The target is cytidine deaminase from Pseudomonadota: MPNSAPQTSERSLSEHDLVAAVKEAQKQAYAPYSNFPVGAVIRTASGQIFSGCNVENASYPEGTCAEAGAIANMVMHGGRDIAEIYVIGNGDGLVSPCGGCRQRIREFSNPNTTIHICGPEGVRKVITISELLPYSFGPEHLIPKQAG

The starting antibody Fv, with VH and VL each numbered sequentially: VH: EVQLQQSGPELVQPGASVKISCKTSGYDLKTDFVHWVKQSHGKSLEWIGGIWLSDSDTSYKQSFKDKATLTVDKSSSTAYMELNSLTSEDSAVYYCATGQLLYWGQGTLVTVSA VL: DILLTQSPAILSVSPGERVSFSCRASQSLLTRLHWFQQRINGSPRLLIEYATKLLSGIPSRFSGSGSGTDFTLTINSVESEDIADYYCQQSVISPRTFGSGTKLEIK

Predicted structure:
């Protein structure tokens, strides 16, 4: 590659960089009741990165998932399109988004949006939102054709 | 420029252990995770596991969890793989790789013979 | 674990011919399929990432295509330096797995 390679400027982050970011997001979680911290990191279609972590509440129904936090962060900064989302929890299994979080991700997704289920050591499984939530309800069901 | 230098060939007896080194140079952010790969003579490549140089977090293929132990020495940017309880089935070339499998060491031949 | 089946096991062609290597997966890889070359006594060399992305420094005669379960590596005009084993590798689910390999021979 010629000298025009972006050696000293901000670049699109690799999967390695996203795994490192989601490990860091998990460390910030507020999970005193479950002791089950979860981190989430979104990469948008334009390449922007947004983090979130779960925030538990003494009134359990009032807790929020890491994915919701990452989405709130994204929307606050103008992001509307999830290309990839990385999710990390504890243990050796696949800690996928819960049902509610799948619907939250769906709102800002296309069928090929990918969920990267991670552990502390890296990505364990990559799956599309359409596989994780088939036949899902989405914006197109409420917004007239070509809304705008 | 990223380079990986592996330790030299090992001839060992069954039941012994061997520790292979992989020294990385030309470090960048994409080379913080080191993969280990086995290739038996005339056969395909088999992923063993990998380790983060920065925090030693590891991942192993299930079949290697009792066979291999991955460690790092952060001060020398060197990853290590120890293989225990060696049998003839462990005779292979072992590679380290980083940069999302872009950069590979030269390989370390391990021969297990009586 | 995802099984990657490469066919044929051996390809024997003349210099300048177009050759294609097949990799079939036991389940969808999306586009997370990568191609490696390994010359005799050499280390693996990454040619193509994510099914179609040719790495810097790799000759343009190499190309990749496919998605899902069926993937192809193509050499448009084979050269003598292309004598090697070729492997596909998936990164969609841990553990990462490699295909069985295809040996390229030049007549």
């Amino acid at each position: 590659m010629p000298n025009s390679a972006p050696q000293t400027s901000e670049r699109s982050l690799s999967e390695h960089d996203l795994v490192a970011a989601v490990k860091e997001a998990q460390k910030q979680a507020y999970a005193p009741y479950s002791n089950f911290p979860v981190g989430a990191v979104i990469r948008t279609a334009s390449g922007q990165i947004f983090s979130g972590c779960n925030v538990e509440n003494a009134s359990y129904p009032e807790g929020t998932c890491a994915e919701a936090g990452a989405i709130a962060n994204m929307v606050m900064h103008g992001g509307r399109d999830i290309a990839e989302i990385y999710v990390i929890g504890n243990g050796d299994g696949l800690v996928s988004p819960c049902g509610g979080c799948r619907q939250r991700i769906r709102e800002f997704s296309n069928p090929n949006t990918t969920i990267h289920i991670c552990g502390p050591e890296g990505v364990r499984k990559v799956i599309t939102i359409s596989e994780l939530l088939p036949y899902s309800f989405g914006p197109e069901h409420l917004i007239p054709k070509q809304a705008g | 420029e990223v380079q990986l230098q592996q330790s030299g060939p090992e001839l060992v007896q069954p039941g012994a252990s061997v520790k292979i080194s992989c020294k990385t140079s030309g470090y960048d952010l994409k080379t913080d995770f080191v993969h280990w790969v086995k290739q038996s003579h005339g056969k395909s490549l088999e992923w063993i596991g990998g380790i983060w140089l920065s925090d030693s977090d590891t991942s192993y293929k299930q079949s290697f969890k009792d066979k291999a132990t991955l460690t790092v020495d952060k001060s020398s940017s060197t990853a290590y793989m120890e293989l225990n309880s060696l049998t003839s089935e462990d005779s292979a070339v072992y590679y380290c790789a980083t940069g999302q499998l872009l950069y590979w060491g030269q390989g370390t031949l391990v021969t297990v013979s009586a | 674990d995802i099984l990657l089946t490469q066919s044929p096991a051996i390809l024997s062609v003349s210099p300048g011919e177009r050759v294609s290597f097949s990799c079939r997966a036991s389940q969808s890889l999306l586009t997370r399929l990568h191609w490696f070359q390994q010359r005799i006594n050499g280390s693996p060399r990454l040619l193509i990432e994510y099914a179609t992305k040719l790495l810097s420094g790799i000759p343009s005669r190499f190309s990749g295509s496919g998605s899902g379960t069926d993937f192809t590596l193509t050499i448009n005009s084979v050269e003598s330096e292309d004598i090697a084993d070729y492997y596909c590798q998936q990164s969609v689910i841990s553990p990462r797995t490699f295909g069985s390999g295809t040996k390229l021979e030049i007549k």

All structures and changes in binding described here are computed, and none has been measured.

## Trial 1: VH 55

For binding to the target, valine in place of VH Asp55 is predicted to be very harmful. Asp55, in CDR-H2, forms a salt bridge with Lys23 on a target helix. Valine cannot pair with that charge, which may explain the loss, although the variant's placement is too uncertain to read its contacts. The parent is kept.

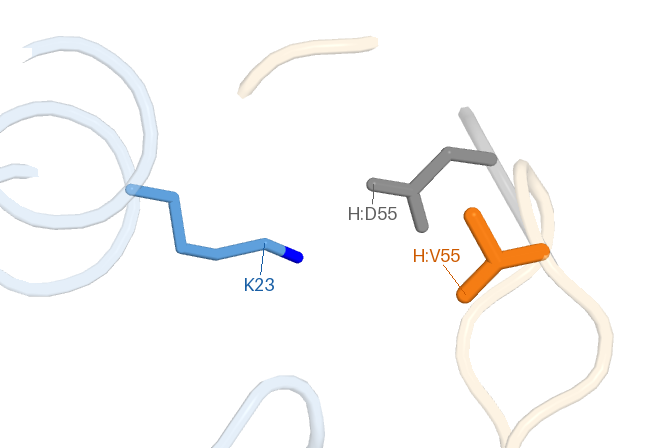
Valine in place of VH Asp55 near target Lys23, with the old side chain gray, the new one orange and target residues blue, as in all the close-ups. Each close-up shows one of several predicted models, with close polar atoms joined by dashes; the text follows the consensus of the predictions, so the two can differ.

## Trial 2: VH 28, 58 and 99

With asparagine in place of VH Asp28, lysine in place of VH Thr58 and asparagine in place of VH Gly99, predicted recognition of the target is better. None of the old residues makes a lasting contact, nor does Asn28. Lys58 grazes target Pro120, and Asn99, in CDR-H3, just reaches target His16. These faint contacts do little to explain the gain. All three replacements carry forward.

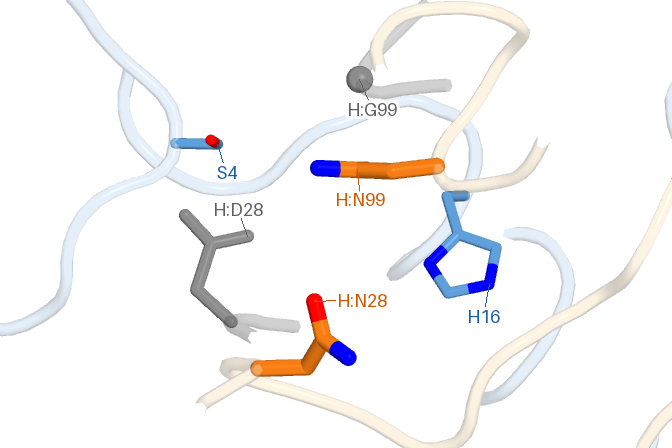
Asparagines in place of VH Gly99 and Asp28, with target Ser4 and His16.

## Trial 3: VH 33

Against the target, the variant with tyrosine in place of VH Phe33 is predicted to perform on par with the parent. Phe33, in CDR-H1, rests against target Glu121, while tyrosine hydrogen-bonds to that loop residue's backbone. The bond may only repay the cost of taking a hydroxyl out of water. Phe33 stays.

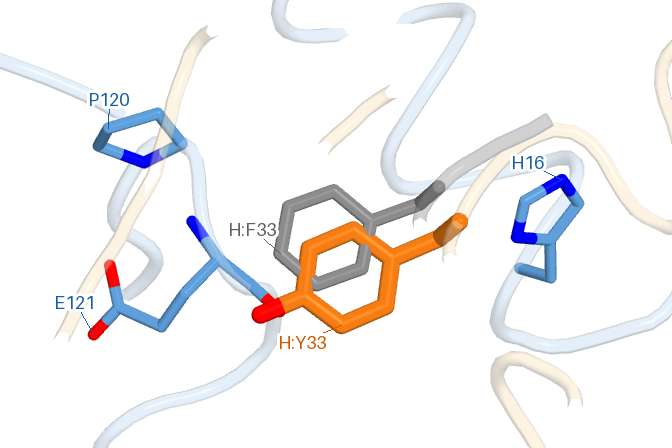
Tyrosine in place of VH Phe33, with target His16, Pro120 and Glu121.

## Trial 4: VH 33 and 100, VL 93

Tyrosine in place of VH Phe33, glutamate in place of VH Gln100 and glutamate in place of VL Ile93 are together inconsequential for predicted binding. Glu93, in CDR-L3, turns simple packing against target Lys125 into a salt bridge. Tyr33 again bonds to the target's Glu121 backbone and also touches His16. Glu100 leans on His16 but gives up Gln100's packing and backbone hydrogen bond at target Glu15. Gains and losses may cancel, and the parent stands.

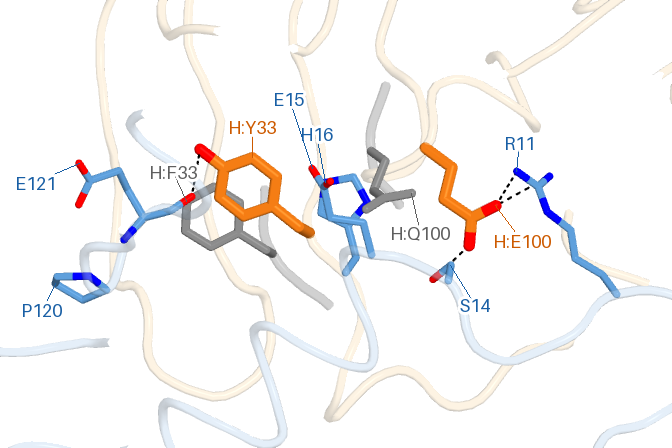
Glutamate in place of VH Gln100 and tyrosine in place of VH Phe33, with target Arg11, Ser14, Glu15, His16, Pro120 and Glu121.

## Trial 5: VH 100, VL 31 and 93

With glutamate in place of VH Gln100, asparagine in place of VL Thr31 and glutamate in place of VL Ile93, modelled recognition improves. The Glu93 salt bridge with target Lys125 returns and is a plausible contributor. Glu100 loses its predecessor's hydrogen bond and sits near the like charge of target Glu15, while neither residue at VL 31 holds a contact. This variant differs from the previous one only at VH 33 and VL 31, so the glutamates' value seems to depend on context. It becomes the parent.

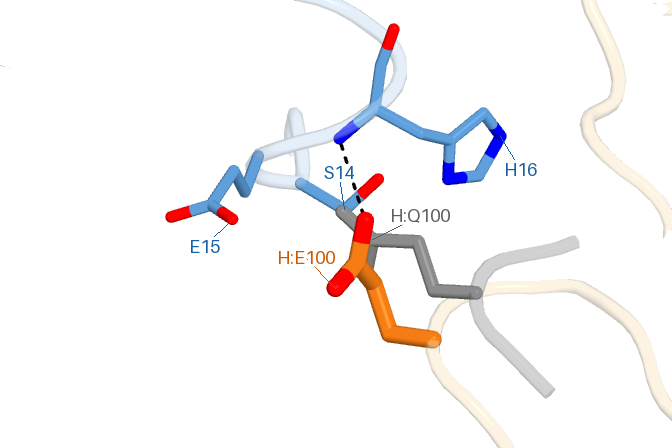
Glutamate in place of VH Gln100, with target Ser14, Glu15 and His16.

## Trial 6: VH 32

The variant with leucine in place of VH Asp32 is computed to outperform the parent. Asp32, in CDR-H1, only brushes target His16, and leucine makes no stable target contact. VH Glu100, however, now packs against His16 and hydrogen-bonds to it. The benefit is probably indirect: removing a nearby negative charge may help Glu100 settle there. Leu32 is kept.

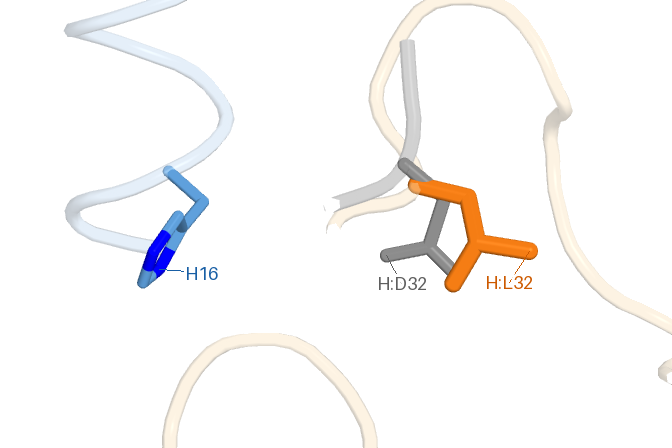
Leucine in place of VH Asp32, with target His16.

## Trial 7: VH 35 and 52, VL 30

Tyrosine in place of VH His35, glutamine in place of VH Trp52 and threonine in place of VL Leu30 are predicted to do great harm to binding. Trp52 covers target His16, Val19, Ala20, Lys23 and Glu121, and hydrogen-bonds to the backbone at Pro120 and Glu121. Glutamine offers only a hydrogen bond to Lys23. Thr30 loses leucine's packing on target Val126 and Thr128, and VH Glu100 loses its bond to His16.

Tyr35 exchanges a slight touch on His16 for a bond to the Glu121 backbone. New polar contacts seem a poor substitute for so much packing, though the blame cannot be divided. The parent remains.

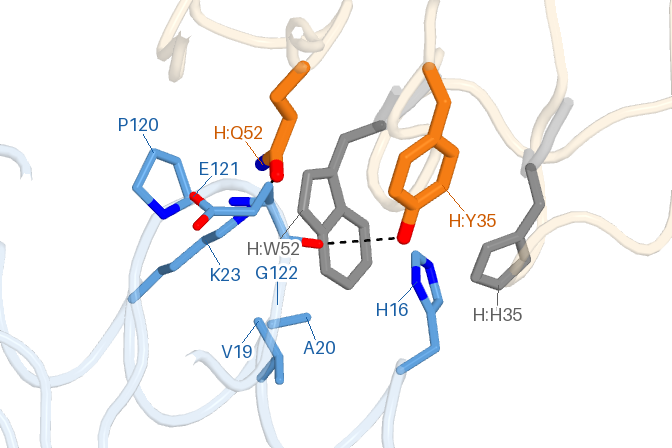
Glutamine in place of VH Trp52 and tyrosine in place of VH His35, with target His16, Val19, Ala20, Lys23, Pro120, Glu121 and Gly122.

## Trial 8: VH 33, 99 and 100

With tyrosine in place of VH Phe33, aspartate in place of VH Asn99 and glutamine in place of VH Glu100, predicted recognition is poorer. In the parent, Asn99 and Glu100 both pack against target His16 and hydrogen-bond to it, and Glu100 also bonds to target Ser14 and the Glu15 backbone. Asp99 merely grazes Ser14, and Gln100 only rests on Glu15. Tyr33 preserves phenylalanine's contact with His16. Losing the CDR-H3 hydrogen bonds likely outweighs any relief of charge repulsion, and nothing carries forward.

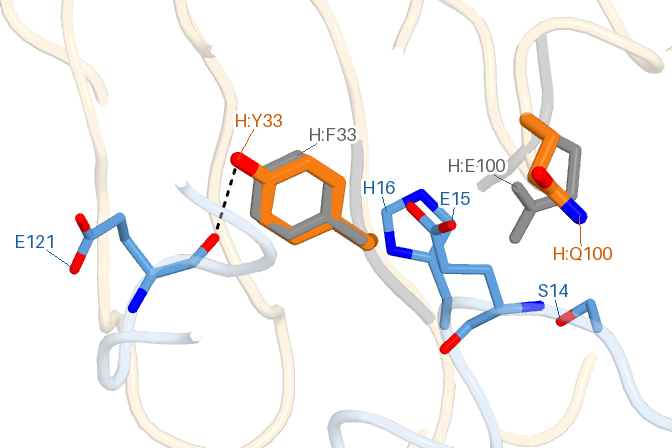
Glutamine in place of VH Glu100 and tyrosine in place of VH Phe33, with target Ser14, Glu15, His16 and Glu121.

## Trial 9: VH 59 and 99, VL 94

The variant with phenylalanine in place of VH Ser59, glutamine in place of VH Asn99 and proline in place of VL Ser94 is predicted to perform far worse than the parent. Ser94 makes a backbone-to-backbone hydrogen bond with Arg124 on a target strand. Proline, which has no amide hydrogen, keeps only the packing, and VL Val92's backbone bond to target Val126 also disappears.

Gln99 still bonds to target His16, and Phe59 extends serine's contact with target Glu121 to Pro120. Packing is lost between VH Asp57 and Pro120, and between VL Leu30 and target Thr128. Broken strand pairing is the likeliest cause, though it is not isolated. The parent is unchanged.

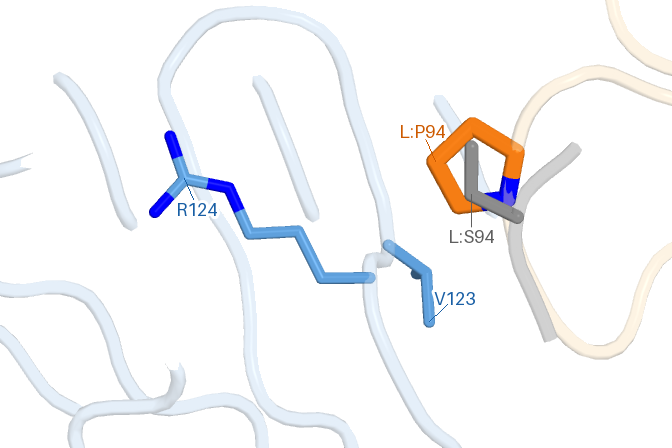
Proline in place of VL Ser94, with target Val123 and Arg124.

## Trial 10: VH 59 and 102

For predicted binding, glycine in place of VH Ser59 together with aspartate in place of VH Leu102 is beneficial. Glycine retains only a trace of serine's contact with target Glu121, neither residue at VH 102 engages the target, and VH Phe33 leaves target His16. The contacts do not explain the improvement. Both replacements join the parent.

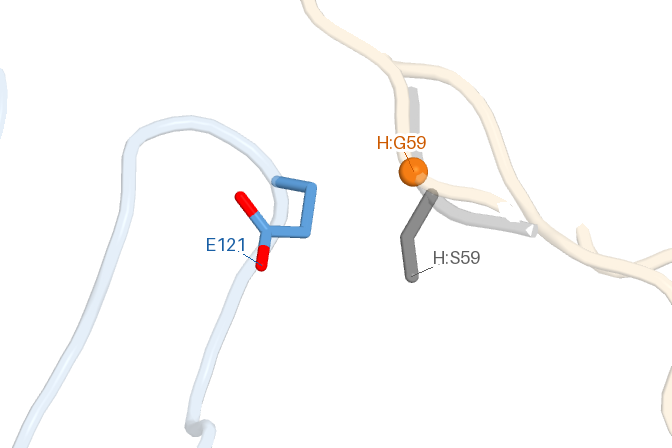
Glycine in place of VH Ser59, with target Glu121.

## Trial 11: VH 99 and 100, VL 30

With isoleucine in place of VH Asn99, tyrosine in place of VH Glu100 and isoleucine in place of VL Leu30, computed recognition is much poorer. Ile30 preserves the packing on target Val126 and Thr128. Ile99 and Tyr100 still touch target His16, but neither hydrogen-bonds to it as the old residues do, and Tyr100 bonds to target Ser14 instead. This suggests that His16 needs polar partners as well as cover. The parent is retained.

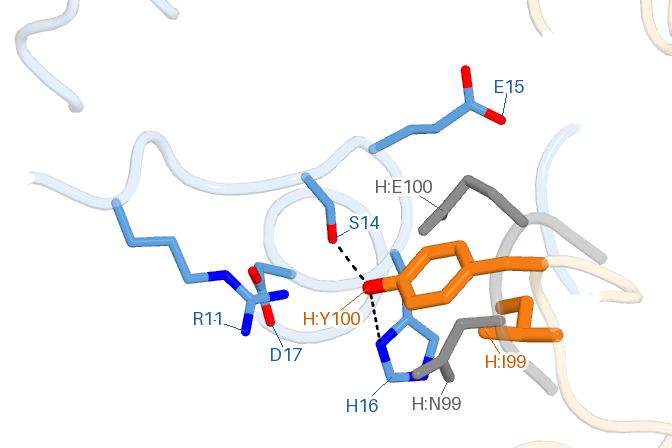
Tyrosine in place of VH Glu100 and isoleucine in place of VH Asn99, with target Arg11, Ser14, Glu15, His16 and Asp17.

## Trial 12: VH 58, 59 and 99

The variant with threonine in place of VH Lys58, serine in place of VH Gly59 and glutamate in place of VH Asn99 falls far below the parent in predicted performance. The first two restore starting residues: Thr58 loses a light touch on target Glu121, and Ser59 packs against it again. Glu99 contacts target His16 without asparagine's hydrogen bond, while VH Glu100 draws away from target Glu15 and loses its bond to the His16 backbone. Adjacent glutamates may unsettle CDR-H3, but the reversions could also matter. None is kept.

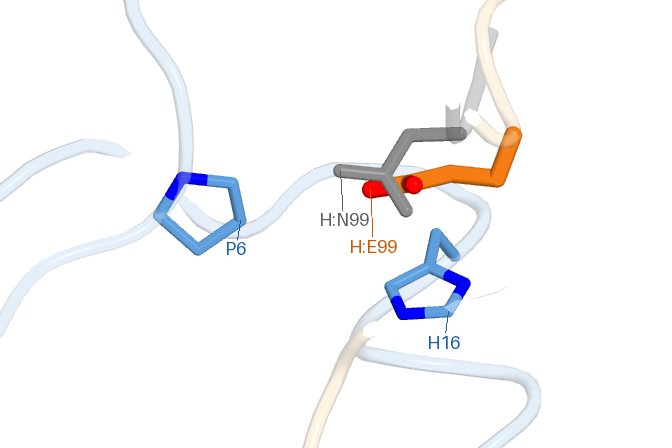
Glutamate in place of VH Asn99, with target Pro6 and His16.

## Trial 13: VL 32

Tyrosine in place of VL Arg32 is predicted to make little difference to binding. Arg32, in CDR-L1, forms a salt bridge with target Glu15 and lies against target Val126. Tyrosine keeps the Val126 contact and trades the bridge for packing and a hydrogen bond at target His116. VH contacts around target Ser14 and His16 increase, while VL Leu30 leaves Val126 and VH Phe33 leaves target Glu121. The exchange appears even, and Arg32 stays.

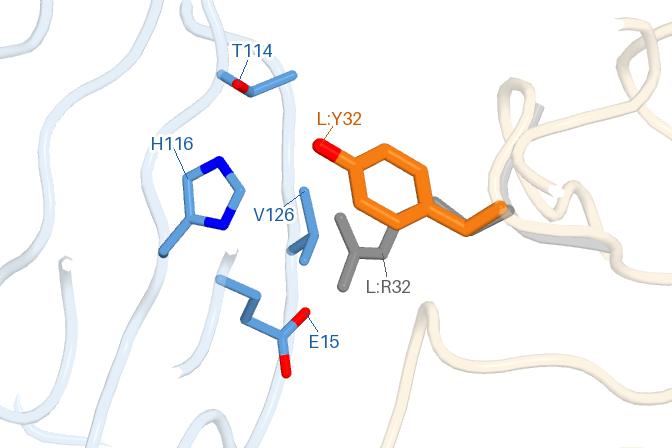
Tyrosine in place of VL Arg32, with target Glu15, Thr114, His116 and Val126.

## Trial 14: VH 99, VL 93 and 94

With glutamate in place of VH Asn99, tryptophan in place of VL Glu93 and glutamine in place of VL Ser94, modelled recognition is poorer. Glu99 again lacks the hydrogen bond to target His16, and VH Glu100 loses packing there and at target Glu15. Trp93 lies against target Lys125 but cannot form the salt bridge. Gln94 preserves the backbone bond to target Arg124 and adds a hydrogen bond to target Glu121. That bond and a new salt bridge from VH Lys65 to target Asp92 apparently fail to compensate, so the parent stays.

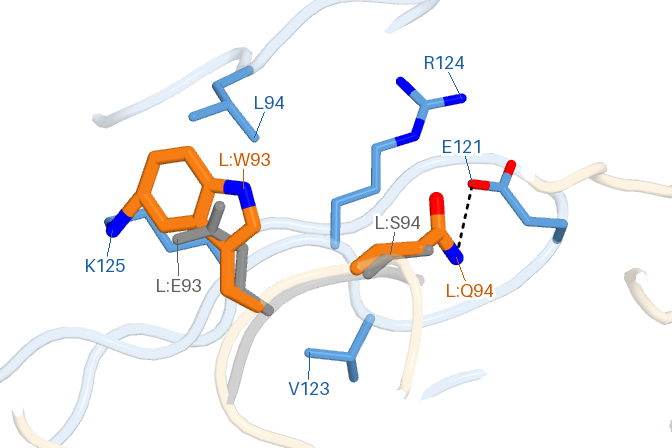
Glutamine in place of VL Ser94 and tryptophan in place of VL Glu93, with target Leu94, Glu121, Val123, Arg124 and Lys125.

## What the target wants

The best design comes from trial 10. It is predicted to bind far better than the start, through a confidently modelled interface, and carries VH Asn28, Leu32, Lys58, Gly59, Asn99, Glu100 and Asp102, with VL Asn31 and Glu93.

Its sequences are: VH: EVQLQQSGPELVQPGASVKISCKTSGYNLKTLFVHWVKQSHGKSLEWIGGIWLSDSDKGYKQSFKDKATLTVDKSSSTAYMELNSLTSEDSAVYYCATNELDYWGQGTLVTVSA VL: DILLTQSPAILSVSPGERVSFSCRASQSLLNRLHWFQQRINGSPRLLIEYATKLLSGIPSRFSGSGSGTDFTLTINSVESEDIADYYCQQSVESPRTFGSGTKLEIK

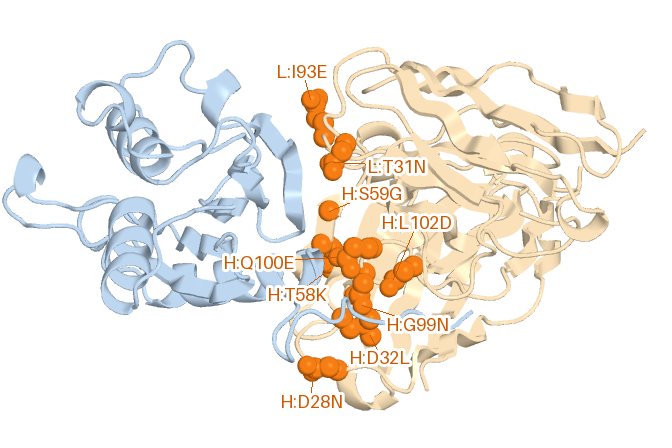
The final complex, with the target pale blue, the binder pale orange and side chains that differ from the start as orange spheres.

On the target's helix, the predictions favor acidic partners for Lys23 (VH Asp55 and Asp57) and a large aromatic, VH Trp52, spanning from His16, Val19 and Ala20 to the Pro120–Glu121 loop. They favor hydrogen-bonding side chains at target His16, supplied by VH Asn99 and Glu100, with leucine preferred to aspartate at VH 32. Every variant that replaces Asn99 is predicted to bind worse, although each has other replacements too.

Along the target's strand, they favor backbone pairing of VL Val92 and Ser94 with Val126 and Arg124, an acid at VL 93 facing Lys125, and an aliphatic side chain at VL 30 over Val126 and Thr128. VH 33 accepts phenylalanine or tyrosine, and VL 32 accepts arginine or tyrosine.

The clearest thing to avoid is valine in place of VH Asp55. On evidence from combined replacements, the predictions also argue against shrinking VH Trp52, putting proline at VL 94, and trading the hydrogen bonds to target His16 for packing alone.